# Tuning a nanobody against a GDSL-like lipase

The starting design was a nanobody (VHH) set against a largely helical face of a GDSL-like lipase/acylhydrolase family protein from Geodermatophilus africanus. Every structure and binding outcome here was computed, with no experiment behind it.

Target sequence: MDAALTGVAERLTTILGALVDAAVRDTEVVVTTYYNPIGSCVLGQRNPAAPRIADVGLEGGSIPGVLTLTAGLNDVIREVAAGTGAQVAELYGELGPGQYIGGEDCLHPNAAGHVRIAELLYATLAH

Starting nanobody: QVQLVESGGGVVQTGDSLMLSCTVSGHTSSVAATGWFRQTPRKQREFVAAIFSLGGGTIYGNSVKGRFTVSRDNAKNMVYLRMNSLKPEDTAVYFCAVVLEVTGHLRIPENYDYWGQGTQVTVSS

Computed backbone of the complex, before any changes:
């Protein structure tokens, strides 16, 4: 596992552990997985491999001759959340092309995307 | 199949340090986390510490936080518990345990799949 993911795992464990330990009755600690916006922005348009490389970074996997990663960022989020007692709201794979700002913005959802995220968070808390 | 053997227990004085080892054998690549628990007679097992295989994050029980450190040597398939500033109330049988998939809180002993036999730690006044 690379140094960046090791650092995320350590820091996320500390943060979620502290939040869950401090939580009072009826308080839920929720963390989200990351969505992949790259296919909807100029980076994915200019480089057709970019969305797939991003998916490997998030979910692990292999692109033959290019990249292999046994665990991605979202795998770290899921495992650390479970072990520390936090809940996971799955955003990965739950937003579509019309739900990102796009263009020069390779990161942020648009208004419809934020509505979708709110729905996913609510569903996690409602069970 | 995973087997666990604790070692390093013994009798020490208040204020001493001690390091316990957990040797993990068998299908060690499938271990997702390792935990340490302790038990005194007539009491439930108390969570001491745990370490994730992915990323090495650690969590600690409230009574040992700041005094104990859990660590892992992947090359030797060993997990350690360094216990500093030992007190008589740390006297217990210490168990290591592993989970193959982290699907629940690591403080909960029922979430662990395989357990060692335990090693006695006695802290005298």
């Amino acid at each position: 596992m690379d140094a960046a993911l090791t650092g995320v795992a350590e820091r996320l464990t500390t943060i979620l552990g502290a939040l869950v330990d401090a939580a009072v009755r009826d308080t839920e600690v929720v963390v989200t997985t990351y969505y992949n916006p790259i296919g909807s922005c100029v980076l994915g348009q200019r480089n057709p491999a970019a969305p797939r490389i991003a998916d490997v970074g998030l979910e692990g996997g292999s692109i033959p001759g290019v990249l292999t990663l046994t665990a991605g960022l979202n795998d770290v989020i899921r495992e650390v959340a479970a072990g520390t007692g936090a809940q996971v709201a799955e955003l990965y794979g739950e937003l579509g092309p019309g739900q990102y700002i796009g263009g020069e913005d390779c990161l942020h959802p648009n208004a419809a995307g934020h509505v979708r995220i709110a729905e996913l968070l609510y569903a996690t808390l409602a069970h | 199949q995973v087997q666990l053997v604790e070692s390093g227990g013994g009798v020490v004085q208040t204020g001493d340090s001690l390091m316990l080892s957990c040797t993990v054998s068998g299908h060690t690549s499938s271990v997702a986390a390792t935990g340490w628990f302790r038990q005194t007679p007539r009491k439930q097992r108390e969570f001491v510490a745990a370490i994730f295989s992915l990323g090495g994050g650690t969590i600690y029980g409230n009574s040992v936080k700041g005094r104990f450190t859990v660590s892992r040597d992947n090359a030797k398939n060993m997990v350690y518990l360094r216990m500093n500033s030992l007190k008589p109330e740390d006297t217990a049988v210490y168990f290591c345990a592993v989970v193959l998939e982290v699907t629940g809180h690591l403080r909960i002993p029922e979430n662990y799949d395989y357990w060692g036999q335990g090693t006695q730690v006695t802290v005298s006044s």

Residues are numbered sequentially along each chain, without an antibody numbering scheme. In CDR2, F52 rested on target T13, E79, V80 and G83, while L54 lay against M1, V76 and E79. In CDR3, V102 packed on target E79 and A82, H105 and L106 made main-chain hydrogen bonds with A82 and G83 respectively, and R107 formed a salt bridge with D21.

Each round mutated the best design so far, the incumbent, and was judged against it.

## Round 1: L54F/H105W

In the L54F/H105W variant, predicted binding was far weaker than in the incumbent. No reliable pose emerged. Both mutations added bulk, one against target M1, V76 and E79, the other beside A82 and G85. Either could have crowded the interface, and this round could not separate them.

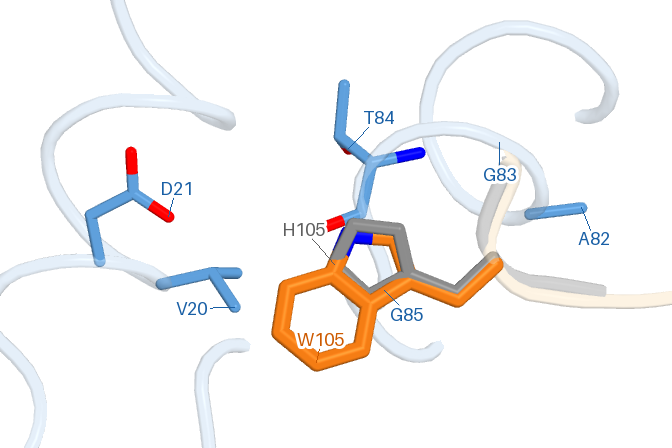
H105W, overlaid on the incumbent's pose near target A82, G83 and G85, with the old side chain gray, the new one orange and target residues blue. Dashes in these pictures mark polar contacts in a single prediction; the discussion ignores those that don't recur across predictions.

## Round 2: V102Q

The model suggested that V102Q severely hindered recognition of the target. Valine had packed on target E79 and A82, whereas the glutamine variant found no convincing placement. A flexible, polar amide was probably a poor substitute for a compact hydrophobic contact.

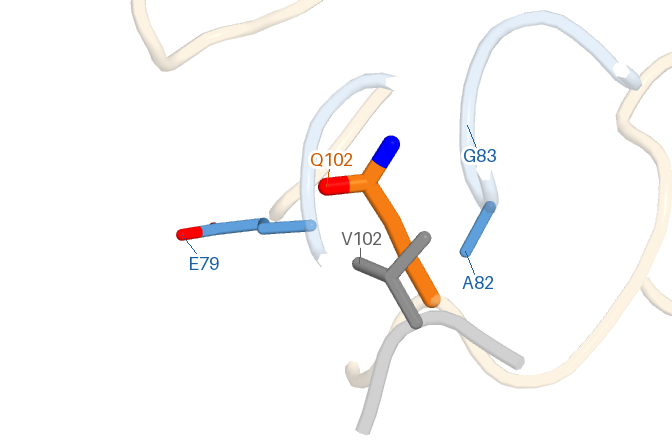
V102Q beside target E79, A82 and G83.

## Round 3: L54K

L54K sharply reduced predicted binding. Lysine might have paired with target E79, but the complex had no dependable pose. Leucine had also covered target M1 and V76, nonpolar neighbours against which a charge would be costly to bury.

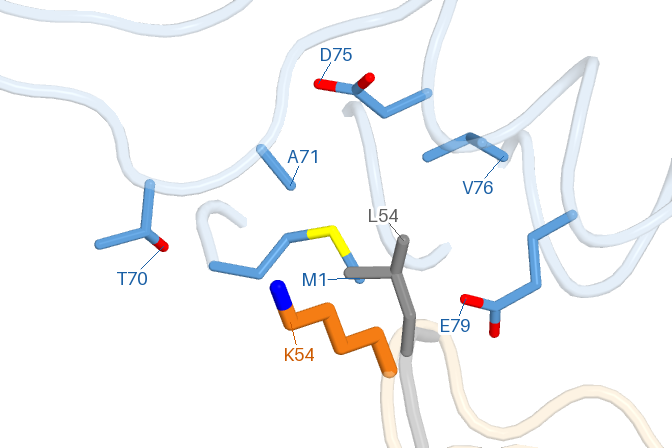
L54K, overlaid on the incumbent's pose near target M1, V76 and E79.

## Round 4: G57L/L106F

The modelled interaction between the target and the G57L/L106F variant suffered badly. G57 had only grazed target E10 and T13, while L106 had packed and hydrogen-bonded against G83. With no trustworthy pose to inspect, crowding at either site remained a guess.

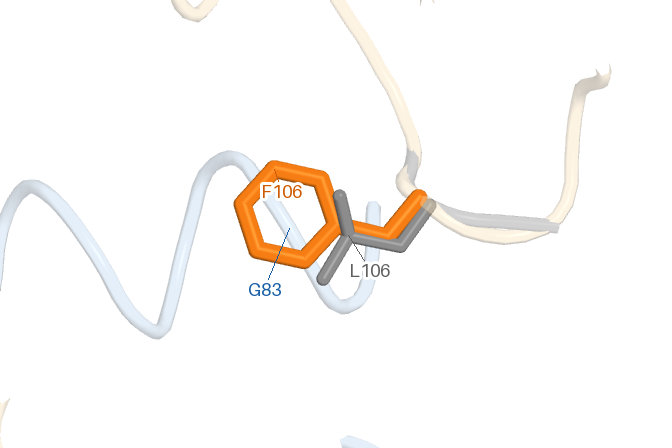
L106F, overlaid on the incumbent's pose beside target G83.

## Round 5: G55N

In the G55N variant, the computed association was much weaker than in the incumbent. Glycine had brushed target M1, T6, A9 and E10, and asparagine left the binding mode unresolved. This stretch of CDR2 may need glycine's small size or backbone freedom.

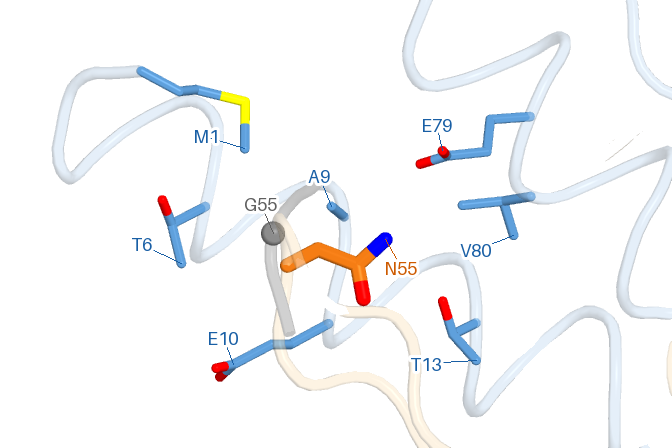
G55N near target M1, T6, A9 and E10.

## Round 6: V102I/R107Y

Modelling indicated that V102I/R107Y enhanced recognition, and the variant became the incumbent. Isoleucine kept valine's packing on target E79 and A82, with slightly more hydrocarbon to offer. Tyrosine gave up the D21 salt bridge and made no lasting contact. Better packing at 102 was a plausible explanation, although neither mutation was tested alone.

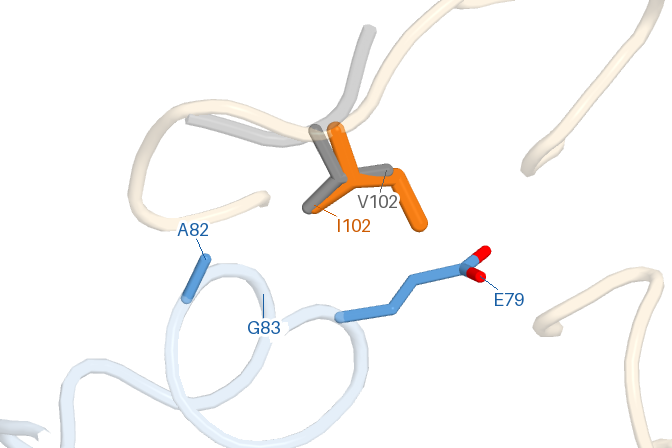
V102I against target E79, A82 and G83.

## Round 7: H105N

H105N was predicted to cut binding drastically. In the incumbent, histidine hydrogen-bonded to the backbone of target A82, G83 and T84 and packed on T84 and G85. Asparagine can also form hydrogen bonds, yet it yielded no credible pose, perhaps because its geometry did not suit this helix end.

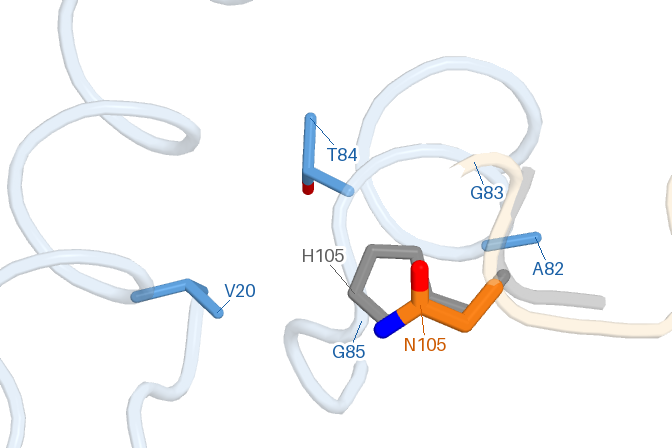
H105N beside target A82, G83, T84 and G85.

## Round 8: G55K

The predicted interaction with the G55K variant suffered. The nanobody adopted a different pose: glycine had skimmed target T6, A9 and E10, but lysine lay on T84 and G85, across the site. The relocation suggested that the original arrangement did not readily accommodate a side chain here.

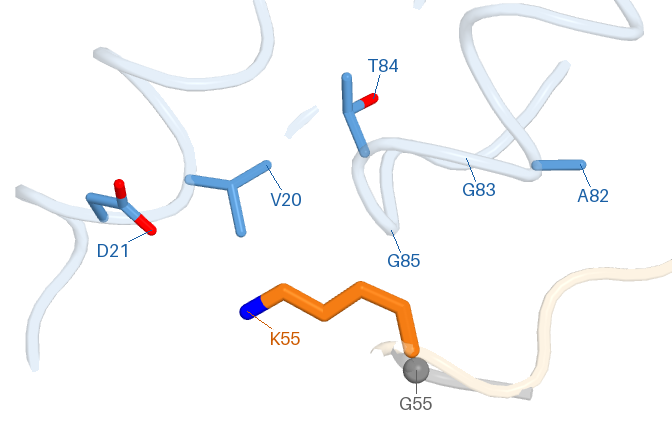
G55K near target T84 and G85, with the incumbent overlaid on the variant's pose.

## Round 9: H105S/Y107R

In the H105S/Y107R variant, modelled binding was stronger, making it the new incumbent, with I102 retained. Serine kept the main-chain hydrogen bond to target A82 but shed histidine's other contacts. The restored arginine regained the D21 salt bridge and hydrogen-bonded to the backbone of G17 and T84. Its guanidinium group suits both a carboxylate and backbone carbonyls, which may have outweighed the losses, though serine could also have helped.

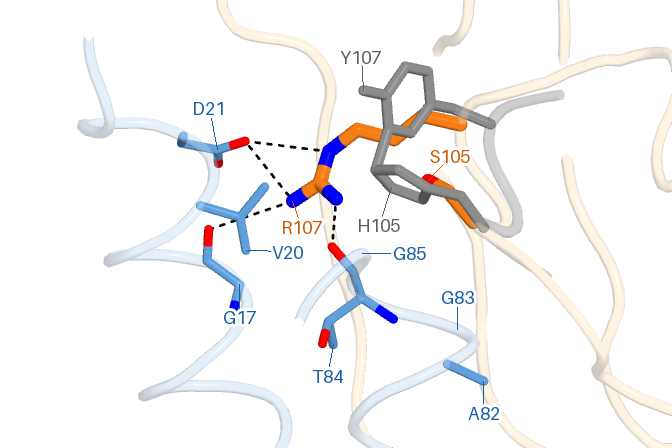
H105S/Y107R among target G17, D21, A82 and T84.

## Round 10: L54W/I102M

The model suggested that L54W/I102M greatly impaired recognition. Leucine had by now settled on target M1, A9 and V76; tryptophan kept V76 but turned toward A71, D75 and E79. Methionine retained E79 and A82 and added G83. The indole may have been too large for leucine's place, or methionine too flexible, but the extra reach brought no net benefit.

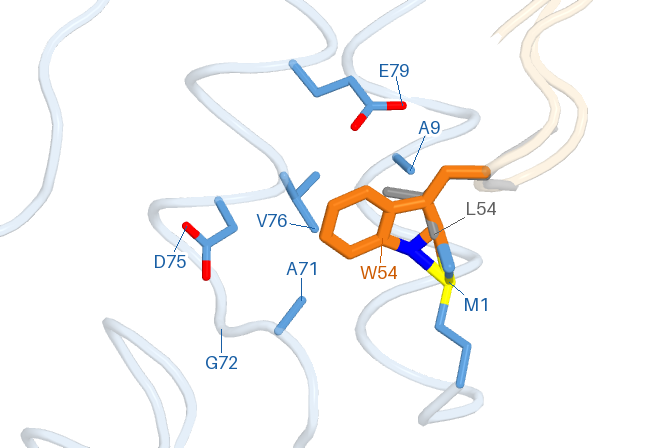
L54W near target A71, D75, V76 and E79.

## Round 11: F52T/G57F

F52T/G57F reduced computed binding steeply. The pair removed the ring lying on target T13, V80, G83 and T84 and introduced another beside E10 and T13. No well-defined complex resulted. Lost central packing was a likely cause, although bulk at 57 could have contributed.

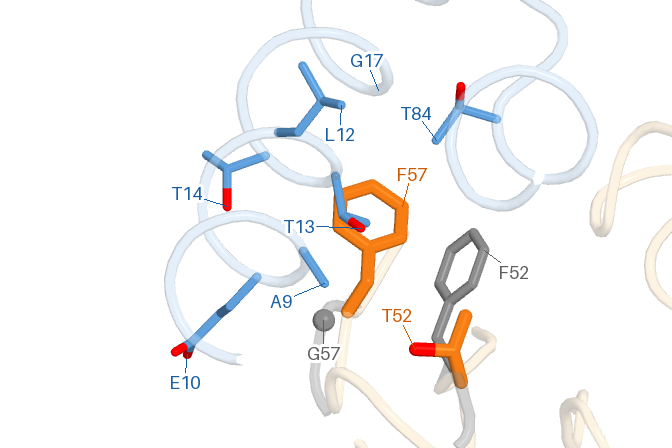
F52T/G57F, overlaid on the incumbent's pose near target E10, T13 and T84.

## Round 12: G55S/R107L

The interaction with the G55S/R107L variant was predicted to suffer heavily. Serine left glycine's position near target T6, A9 and E10 and hydrogen-bonded to E79, while leucine lost arginine's bonds to G17, D21 and T84.

Elsewhere, binder F52 traded target T84 for E79, L54 slid from V76 to A71 and D75, and framework K65 lost its own salt bridge with D21. The new hydrogen bonding apparently could not pay for a displaced interface.

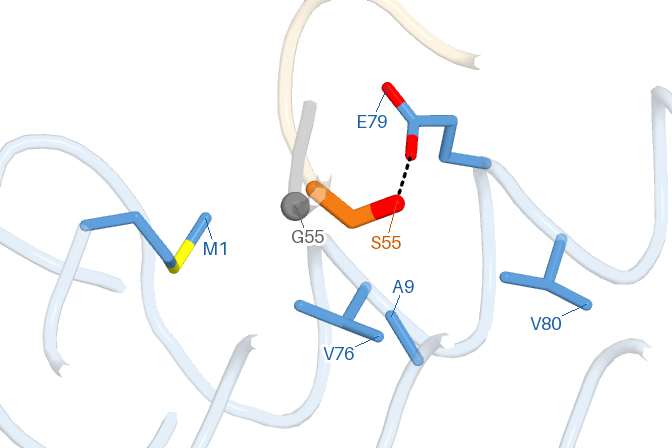
G55S near target V76, E79 and V80, with the incumbent overlaid on the variant's pose.

## Round 13: T103D

In the T103D variant, predicted binding was weaker than in the incumbent. Threonine and aspartate both made only glancing contact with target A82, so the contacts did not explain the loss. Repulsion from this acidic face was one possibility.

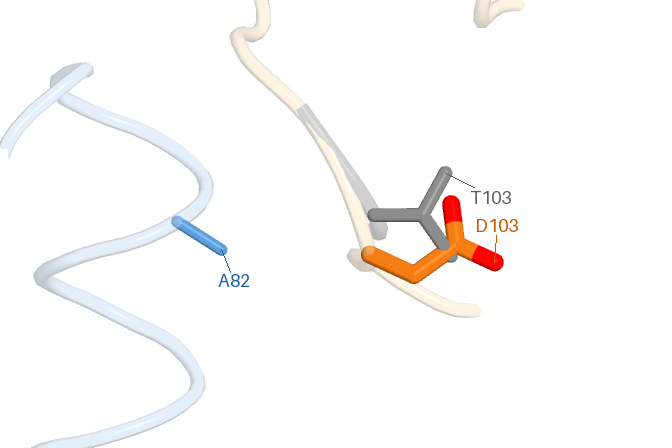
T103D beside target A82.

## Round 14: A32F

Modelling indicated that A32F strongly hindered recognition. This CDR1 alanine had scarcely reached target E79, and the phenylalanine variant could not be placed with confidence. The ring may have collided with the target or disturbed the neighbouring binder loops.

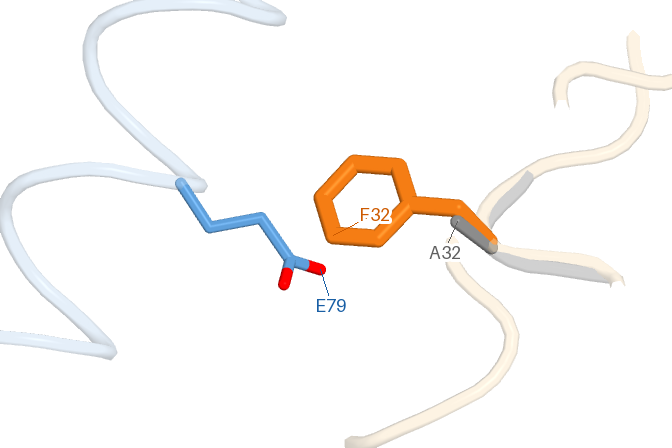
A32F, overlaid on the incumbent's pose near target E79.

## Round 15: L54F

L54F boosted predicted binding and was carried forward. Phenylalanine kept leucine's contacts with target A9 and V76 and exchanged M1 for L5 and T6. Its flat, nonpolar ring seemed to fit better between the two helices. This cast suspicion on H105W in round 1, although the CDR3 background had changed since then.

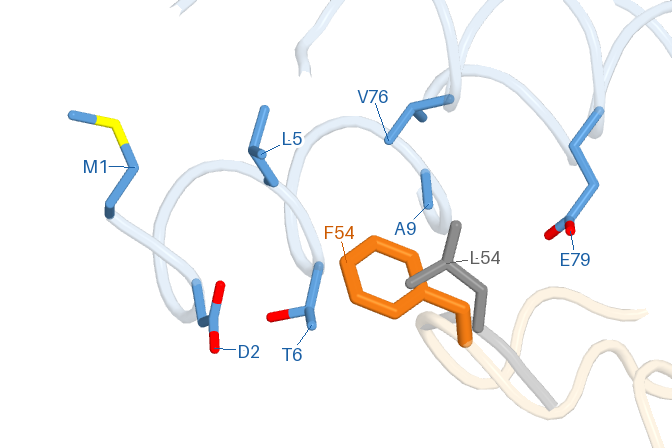
L54F against target L5, T6, A9 and V76.

## Round 16: G57N/S105M

The computed interaction with the G57N/S105M variant deteriorated markedly. Asparagine turned glycine's light touch into packing on target A9, E10 and T13, with a hydrogen bond to T13. Methionine preserved the main-chain bond to A82 and reached G85.

However, binder F52 left target T13 and T84 for E79, and F54 lost T6. The added contacts seemed to come at the expense of the aromatic packing.

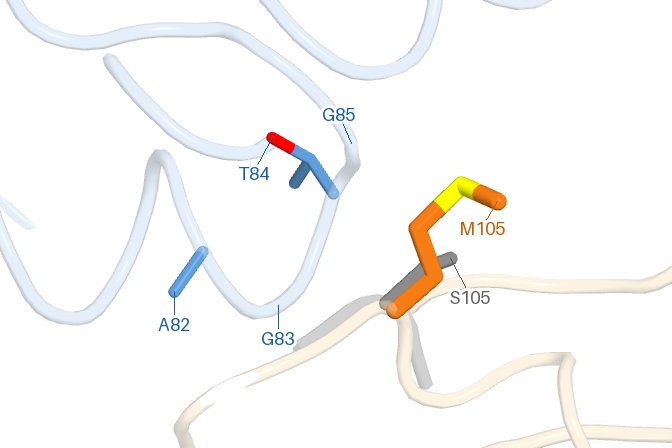
S105M beside target A82, G83, T84 and G85.

## Round 17: F54D/L106N

In the F54D/L106N variant, binding was predicted to be far weaker than in the incumbent. No reliable pose remained. Aspartate put a charge where the ring had covered target L5, T6, A9 and V76, and asparagine replaced the leucine lying on G83. Either loss of hydrophobic surface could have been responsible.

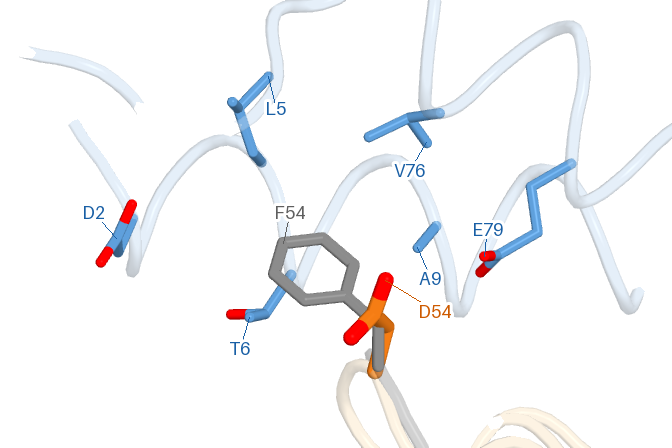
F54D, overlaid on the incumbent's pose near target L5, T6, A9 and V76.

## The resulting design: L54F/V102I/H105S

The best design was the round 15 variant, with a confidently modelled interface and far better predicted binding than the start. Position 107 had returned to arginine, leaving L54F/V102I/H105S as the net change.

Final nanobody: QVQLVESGGGVVQTGDSLMLSCTVSGHTSSVAATGWFRQTPRKQREFVAAIFSFGGGTIYGNSVKGRFTVSRDNAKNMVYLRMNSLKPEDTAVYFCAVVLEITGSLRIPENYDYWGQGTQVTVSS

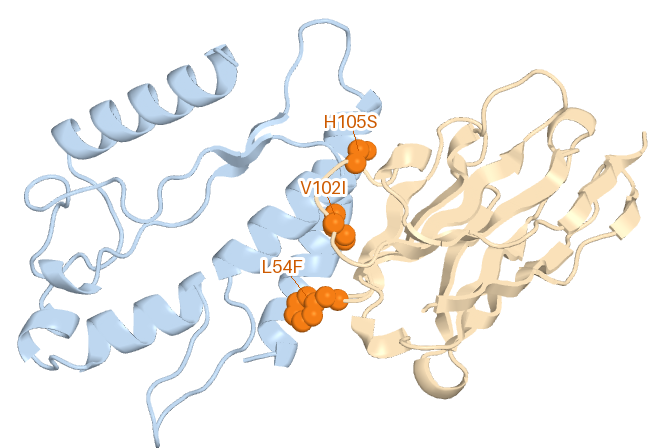
The whole final complex, with the target pale blue, the nanobody pale orange and side chains that differ from the start as orange spheres.

## What this target wants

The predictions favored nonpolar packing across the target's helices. Binder F52 covered T13, V80, G83 and T84, and F54 covered L5, T6, A9 and V76. At 54, phenylalanine outperformed leucine, while variants carrying tryptophan or a charge fared poorly. Position 102 suited a branched hydrophobe against target E79 and A82.

At the helix end, the favored arrangement had S105 and L106 making main-chain hydrogen bonds with target A82 and G83, and the leucine also packing on G83. Target D21 was met by two positive side chains, K65 and R107, with the arginine also packing on V20 and bonding to the T84 backbone. That arginine looked useful, though an earlier design had improved without it.

The predictions argued for leaving binder A32, G55 and G57 small, although 57 was only ever changed alongside another position. They also disfavored glutamine at 102, aspartate at 103 and asparagine at 105. New contacts were a poor bargain when the phenylalanines at 52 and 54 lost their seating.